# Designing a minibinder against a DUF4298 domain-containing protein

The target is a DUF4298 domain-containing protein from Anaerococcus.

Target sequence: MMNIKKIKDMEEILVSHRKIIDDFNDALDKFKESQKYYEKLSNYYSSSAYMDDLEESNQTEISPNISQGIYSEDLVFDLIGDNYQTAVKMLEIGLDIIKKH

Starting binder: SAYEKLGMSEEEFKKLSEKIFKLILKGAAPVIFIEGEEGEKAIKEAAKKILAEFKKEGITDKEIEVTLKDLLKKRGPKARRFIKAILEELLA

Computed backbone of the complex, before any changes:
């Protein structure tokens, strides 16, 4: 015999999980679209042009109002690591869901 | 210069150096945020794998050593940790 409290609790879970799925799929689409731009940055970071530009930036003061975080080499290195670790997290969560199905 | 030591053109060396550094980034990404003693062990293991990838790609020991020493002068602190570890594995 079902009770009203259980029905309400289950309805709340249904609604909440649907919203989480929808928000995650939207973010996942944005993440997928951003990979092509990330690849441009990663390729630039590993290129000889990056090293030439970095050397030039060290010898020339560029406008103090322009962000140049890309020439803080550790920030790009960290982003490359974060992009990989995000993919690992997605695979781990995905595998856990599939295995429990 | 590094390209003169290897007997290649500057343009050939730029392509080799880019290829080597891309392989370093690929191998470093899984372990970049592991800290402490575990992090040092992970960097050593990654260096072994990265060195194996260089050899799988047909990059000679001389090309690796000369290029890594050049990169060590040019790259930032976090990349240098991996470059040093790879050199240690190569020269061990």

All structures and outcomes here are computed, and none has been confirmed by experiment.

## E18D/F21K/L25Y

What happens when three positions on the binder's second helix change together? E18 touches target S47, F21 rests on target Y45 and S46, and L25 meets target Y45, F77 and I80.

The variant is predicted to bind worse, so the starting design remains the template, the best design so far. No reliable pose emerges, and the substitutions cannot be judged separately.

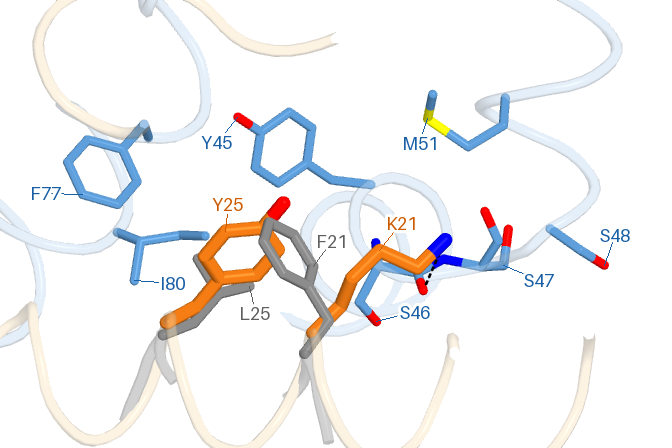
L25Y and F21K near target Y45, S46, F77 and I80, with old side chains gray, new ones orange and target residues blue. The close-ups each come from a single predicted structure, whose polar contacts are dashed; the discussion ignores those that don't recur across predictions.

## F33H

How does histidine compare with the binder's loop residue F33, which lies against target D78, G81 and D82?

The substitution is predicted to strengthen binding and enters the template. H33 keeps those contacts and adds hydrogen bonds to target D82 and the backbone of D78. A polar ring probably suits this acidic patch better.

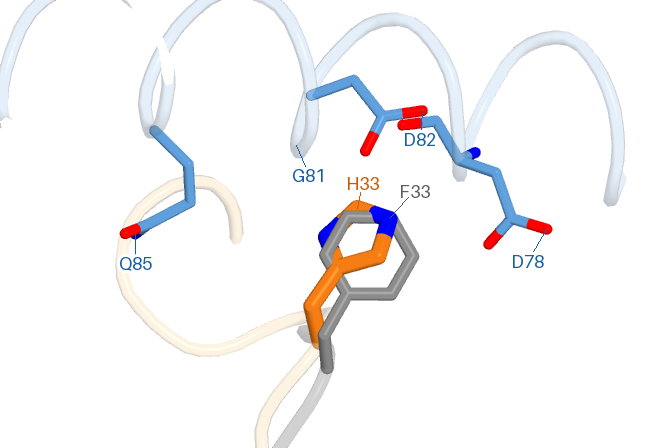
F33H beside target D78, G81, D82 and Q85.

## F82L

In the binder's fifth helix, F82 leans on target F77. What does leucine do there?

It is predicted to weaken binding, and the template keeps F82. L82 makes no lasting contact with the target, perhaps because it lacks the ring's reach.

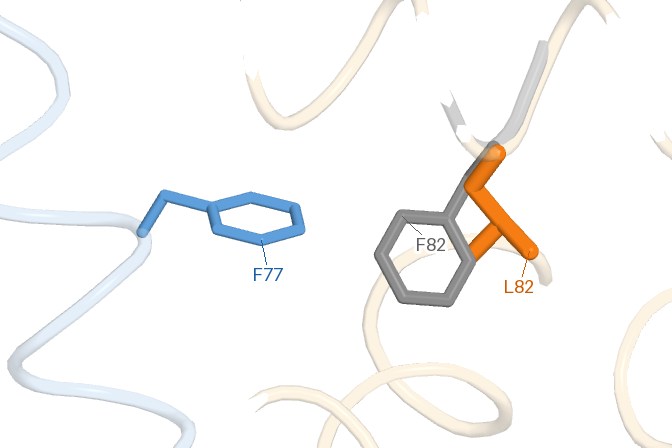
F82L near target F77.

## K78Y

Binder K78, also in the fifth helix, touches target D74, F77 and D78, forming a salt bridge to D78 and a backbone hydrogen bond to D74. How does tyrosine compare?

This variant underperforms in silico and is set aside. Y78 still touches target D74 and F77, but both polar links disappear, as does binder A79's contact with F77. The missing positive charge is a likely cause.

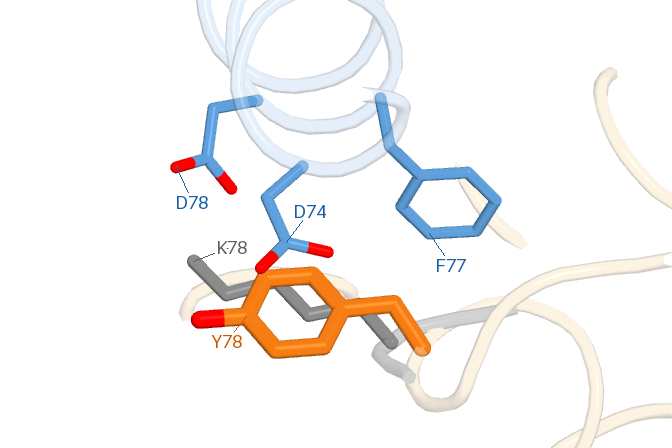
K78Y with target D74, F77 and D78.

## K78I

What if isoleucine replaces the same lysine, the salt-bridge partner of target D78?

The substitution is predicted to diminish binding, so K78 stays. I78 also touches only target D74 and F77. Binder A28 gains contact with target F77 and H33 bonds to target Q85, but these apparently cannot offset the lost polar links.

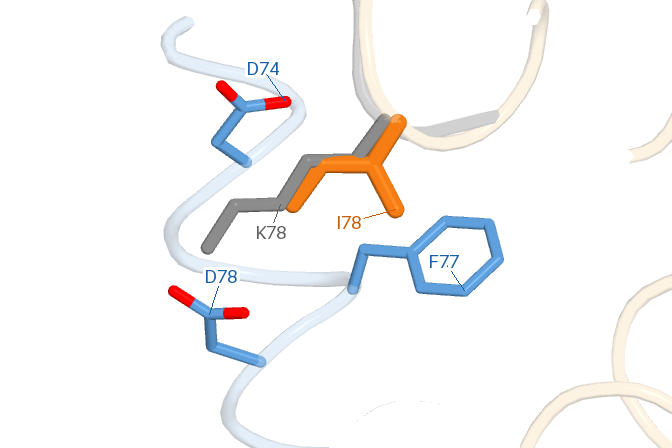
K78I with target D74, F77 and D78.

## A29Y/K74N/K78Y

Binder A29 touches target Y84, binder K74 grazes target M51 and E73, and K78 holds its salt bridge. What follows from two tyrosines and an asparagine?

The variant is predicted to bind far worse and is dropped. It has no dependable pose. K78Y is unfavorable alone, but the share of the other two substitutions is unknown.

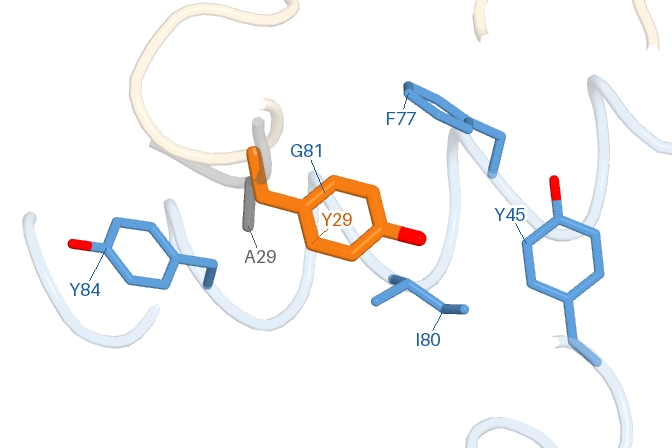
A29Y near target Y45, F77, I80, G81 and Y84.

## F21Y/F82Y

Binder F21 lies on target Y45 and S46, and binder F82 on target F77. What does a hydroxyl on each ring do?

The pair is predicted to stabilize the complex and joins the template. Both rings keep their contacts, and Y21 adds a hydrogen bond to target Y45. Binder H33 gains one to target Q85, while binder E18 and P30 lose theirs to target S48 and Q85, respectively. The new bonds may explain the gain, though neither substitution is tested alone.

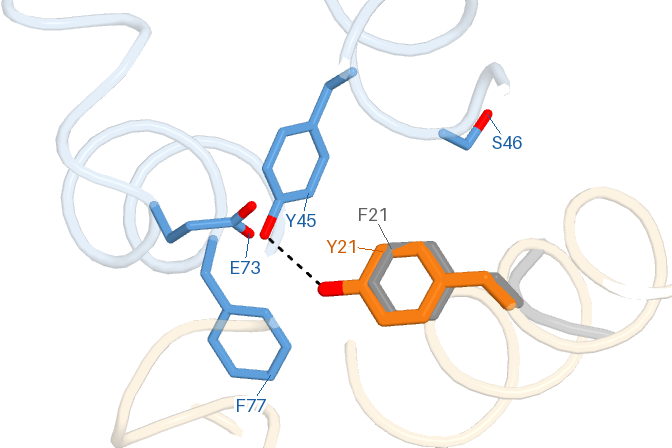
F21Y near target Y45, S46, E73 and F77.

## H33F

Binder H33 now touches and hydrogen-bonds to target Q85. How does phenylalanine fare in this setting?

The reversal is predicted to weaken binding, so H33 remains. F33 covers target D78, G81, D82 and Q85, but its side chain cannot hydrogen-bond. Although binder E18 and A29 gain bonds elsewhere, this second comparison again suggests that polarity matters at position 33.

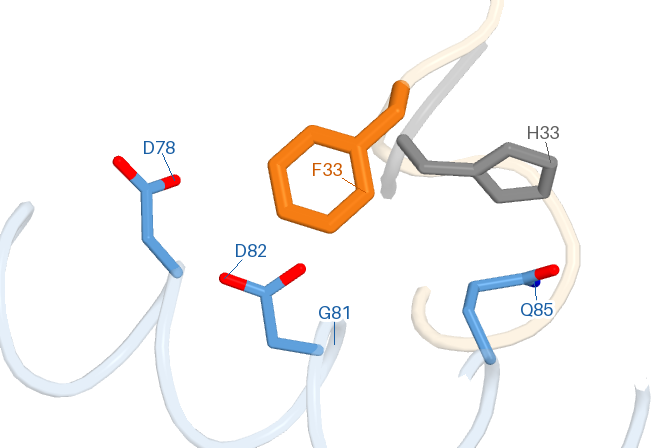
H33F beside target D78, G81, D82 and Q85.

## I32E/A79Q

Binder I32, in a loop, touches target F77 and G81, and binder A79 also meets F77. What do polar side chains do here?

They are predicted to destabilize the complex and are not kept. Q79 adds a hydrogen bond to target D74, but E32 brings negative charge close to target D78. Binder H33 and K78 lose their hydrogen bonds to target Q85 and D74, respectively. Charge repulsion plausibly contributes.

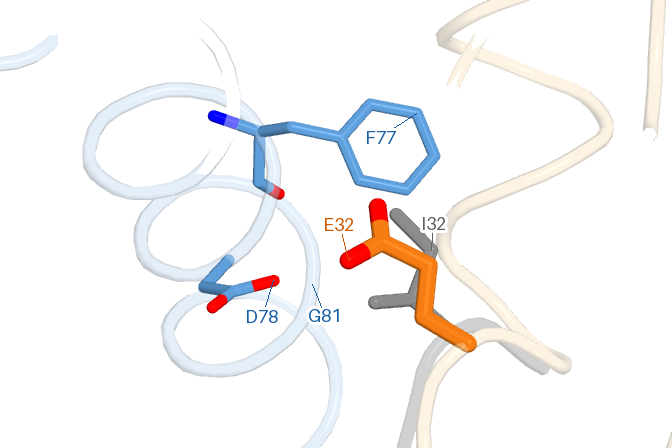
I32E near target F77, D78 and G81.

## L25N/G76N

Binder L25 nestles against target Y45, F77 and I80, while the binder's loop residue G76 only skims target E73 and D74. How do two asparagines fare?

They are predicted to diminish binding sharply, leaving the template unchanged. N76 hydrogen-bonds to target Y45 and, through backbone, to E73, but N25 retains only target I80. Lost hydrophobic packing is a likely cost, although replacing glycine may also strain the loop.

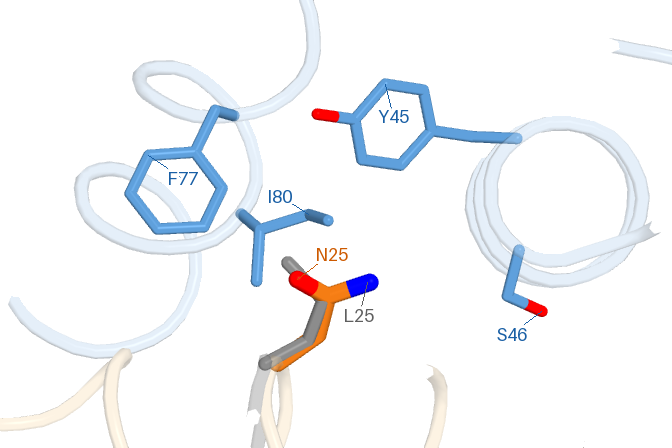
L25N near target Y45, S46, F77 and I80.

## Y21E/P30K/K78D

Binder Y21 bonds to target Y45, P30 rests on target Y84, and K78 pairs with target D78. What happens with new charges at all three?

The variant underperforms badly in silico and is discarded. No convincing pose is found. An aspartate facing target D74 and D78 would be expected to repel them, but its effect is not isolated.

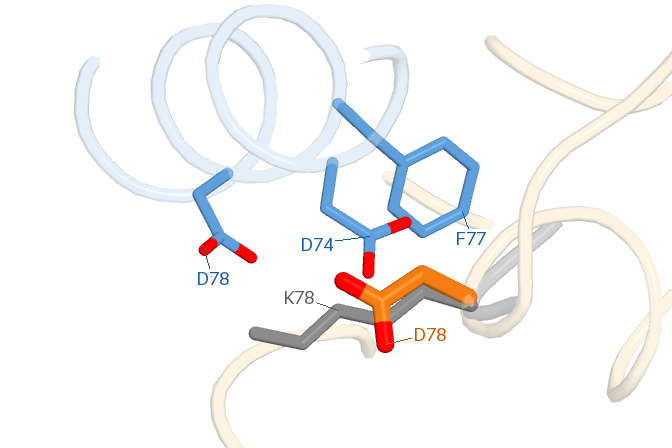
K78D with target D74, F77 and D78, shown with the variant laid onto the earlier design's pose.

## A29I/I32S/P77E

Binder A29 touches target Y84, I32 touches target F77 and G81, and binder P77 brushes target D74. What comes of changing all three?

The combination is predicted to boost binding and becomes the template. I29 spans target F77, I80, G81 and Y84, S32 keeps F77, and binder E77 forms a backbone hydrogen bond to target D74. Binder L25 loses target I80, and binder Y82 all but leaves target F77. Broader hydrophobic packing and the backbone NH that proline lacks may both help, but credit cannot be divided.

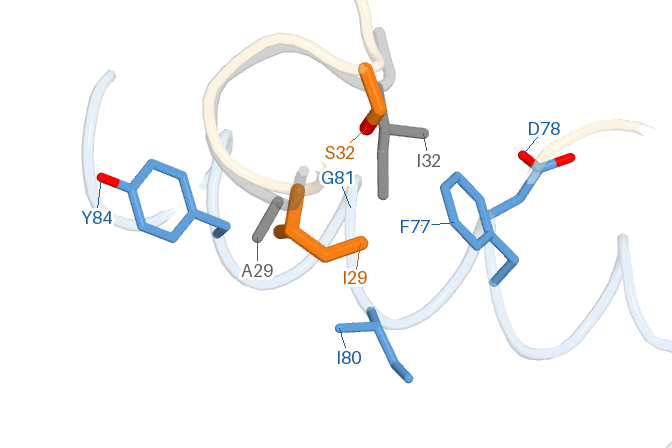
A29I and I32S against target F77, D78, I80, G81 and Y84.

## L25Q/K74T

Binder L25 now contacts target Y45 and F77, and binder K74 touches target M51. How do glutamine and threonine compare?

This pair is predicted to weaken binding greatly and is not adopted. T74 retains target M51, but Q25 loses target Y45, and binder E77 sits near the like charge of target D74. Position 25 again seems ill suited to a polar amide, though K74T may contribute.

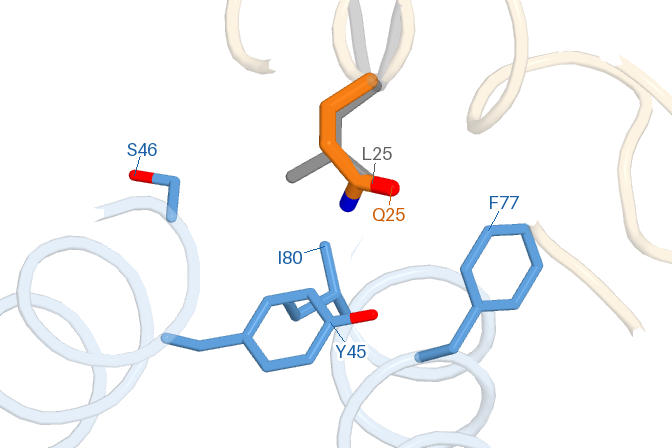
L25Q near target Y45, S46, F77 and I80.

## L25E/K78R/Y82D

Binder L25 sits on target Y45 and F77, K78 bridges to target D78, and binder Y82 hardly reaches target F77. What is the effect of two acids and an arginine?

The variant is predicted to bind much worse, and the template stands. R78 preserves the lysine's contacts, while E25 trades target F77 for I80 and binder D82 remains marginal. Suspicion falls on the two acids, which bring charge near a hydrophobic patch on an acidic face.

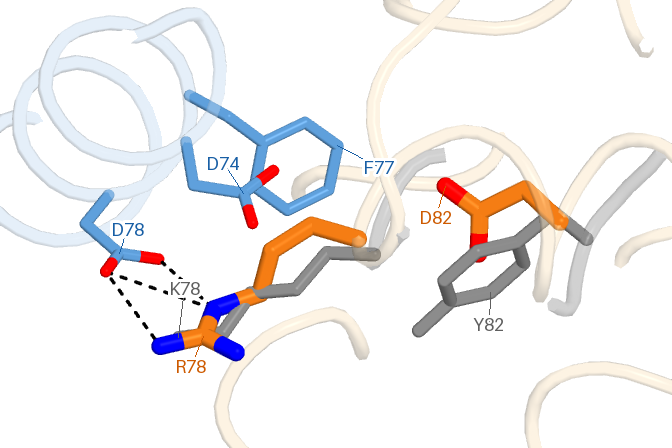
K78R and Y82D near target D74, F77 and D78.

## E18I/R75E

Binder E18 touches target S47 and bonds to the backbone of S48. The binder's loop residue R75 touches target M51, bonds to the backbone of Y45 and forms a salt bridge with E73. What follows when both change?

The pair is predicted to destabilize the complex severely and is left behind. No trustworthy pose results. Reversing the charge opposite target E73 is a plausible cause, as is losing E18's hydrogen bond.

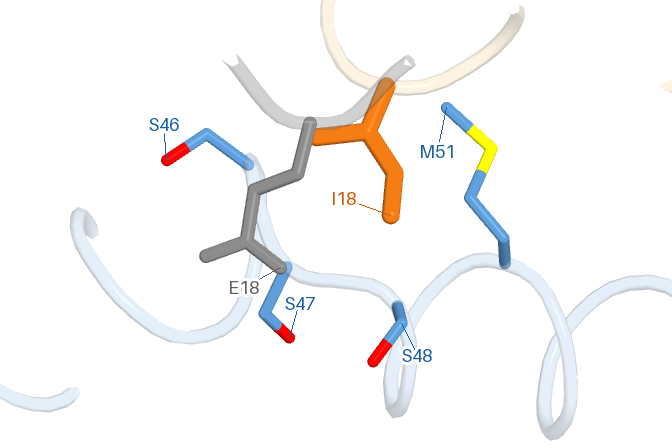
E18I near target S46, S47, S48 and M51.

## I29H/S32W

Binder I29 covers target F77, I80, G81 and Y84, and S32 touches F77. How do two rings fare here?

The variant underperforms in silico, so I29 and S32 stay. W32 reaches target F77, D78 and G81, and H29 makes backbone-mediated hydrogen bonds with target F77 and Q85. However, H29 loses target Y84, binder H33 loses its bond to Q85, and binder E77 nears the like charge of target D74. These costs may outweigh the added contacts.

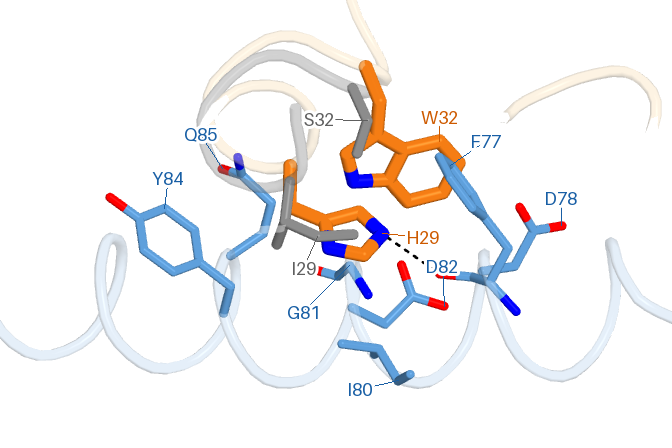
I29H and S32W near target F77, D78, G81, Y84 and Q85.

## What the target wants from a binder

The best design carries F21Y/A29I/I32S/F33H/P77E/F82Y. It has a confidently modelled interface and is predicted to bind far better than the starting design.

Final binder: SAYEKLGMSEEEFKKLSEKIYKLILKGAIPVSHIEGEEGEKAIKEAAKKILAEFKKEGITDKEIEVTLKDLLKKRGEKARRYIKAILEELLA

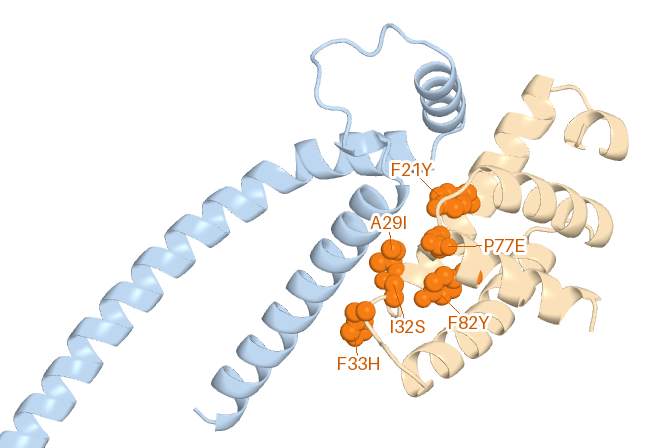
The final complex, with the target pale blue, the binder pale orange and side chains that differ from the start as orange spheres.

The predictions favor hydrophobic side chains, binder L25 and I29, over the target patch of Y45, F77, I80 and Y84. Beside it they favor rings that can hydrogen-bond: binder Y21 at target Y45 and binder H33 at target Q85. They also favor positive charges opposite the target's acids, with binder K78 at target D78 and binder R75 at target E73. In the final model, binder E18 and E77 add backbone-mediated hydrogen bonds to target S48 and D74, respectively.

The predictions argue against polar replacements for binder L25, leucine at binder position 82, removing the charge of K78, and acids at binder positions 32, 75 or 78. The evidence is clearest for H33, K78 and the F82L substitution, which are tested singly, while the other preferences are inferred from combined changes.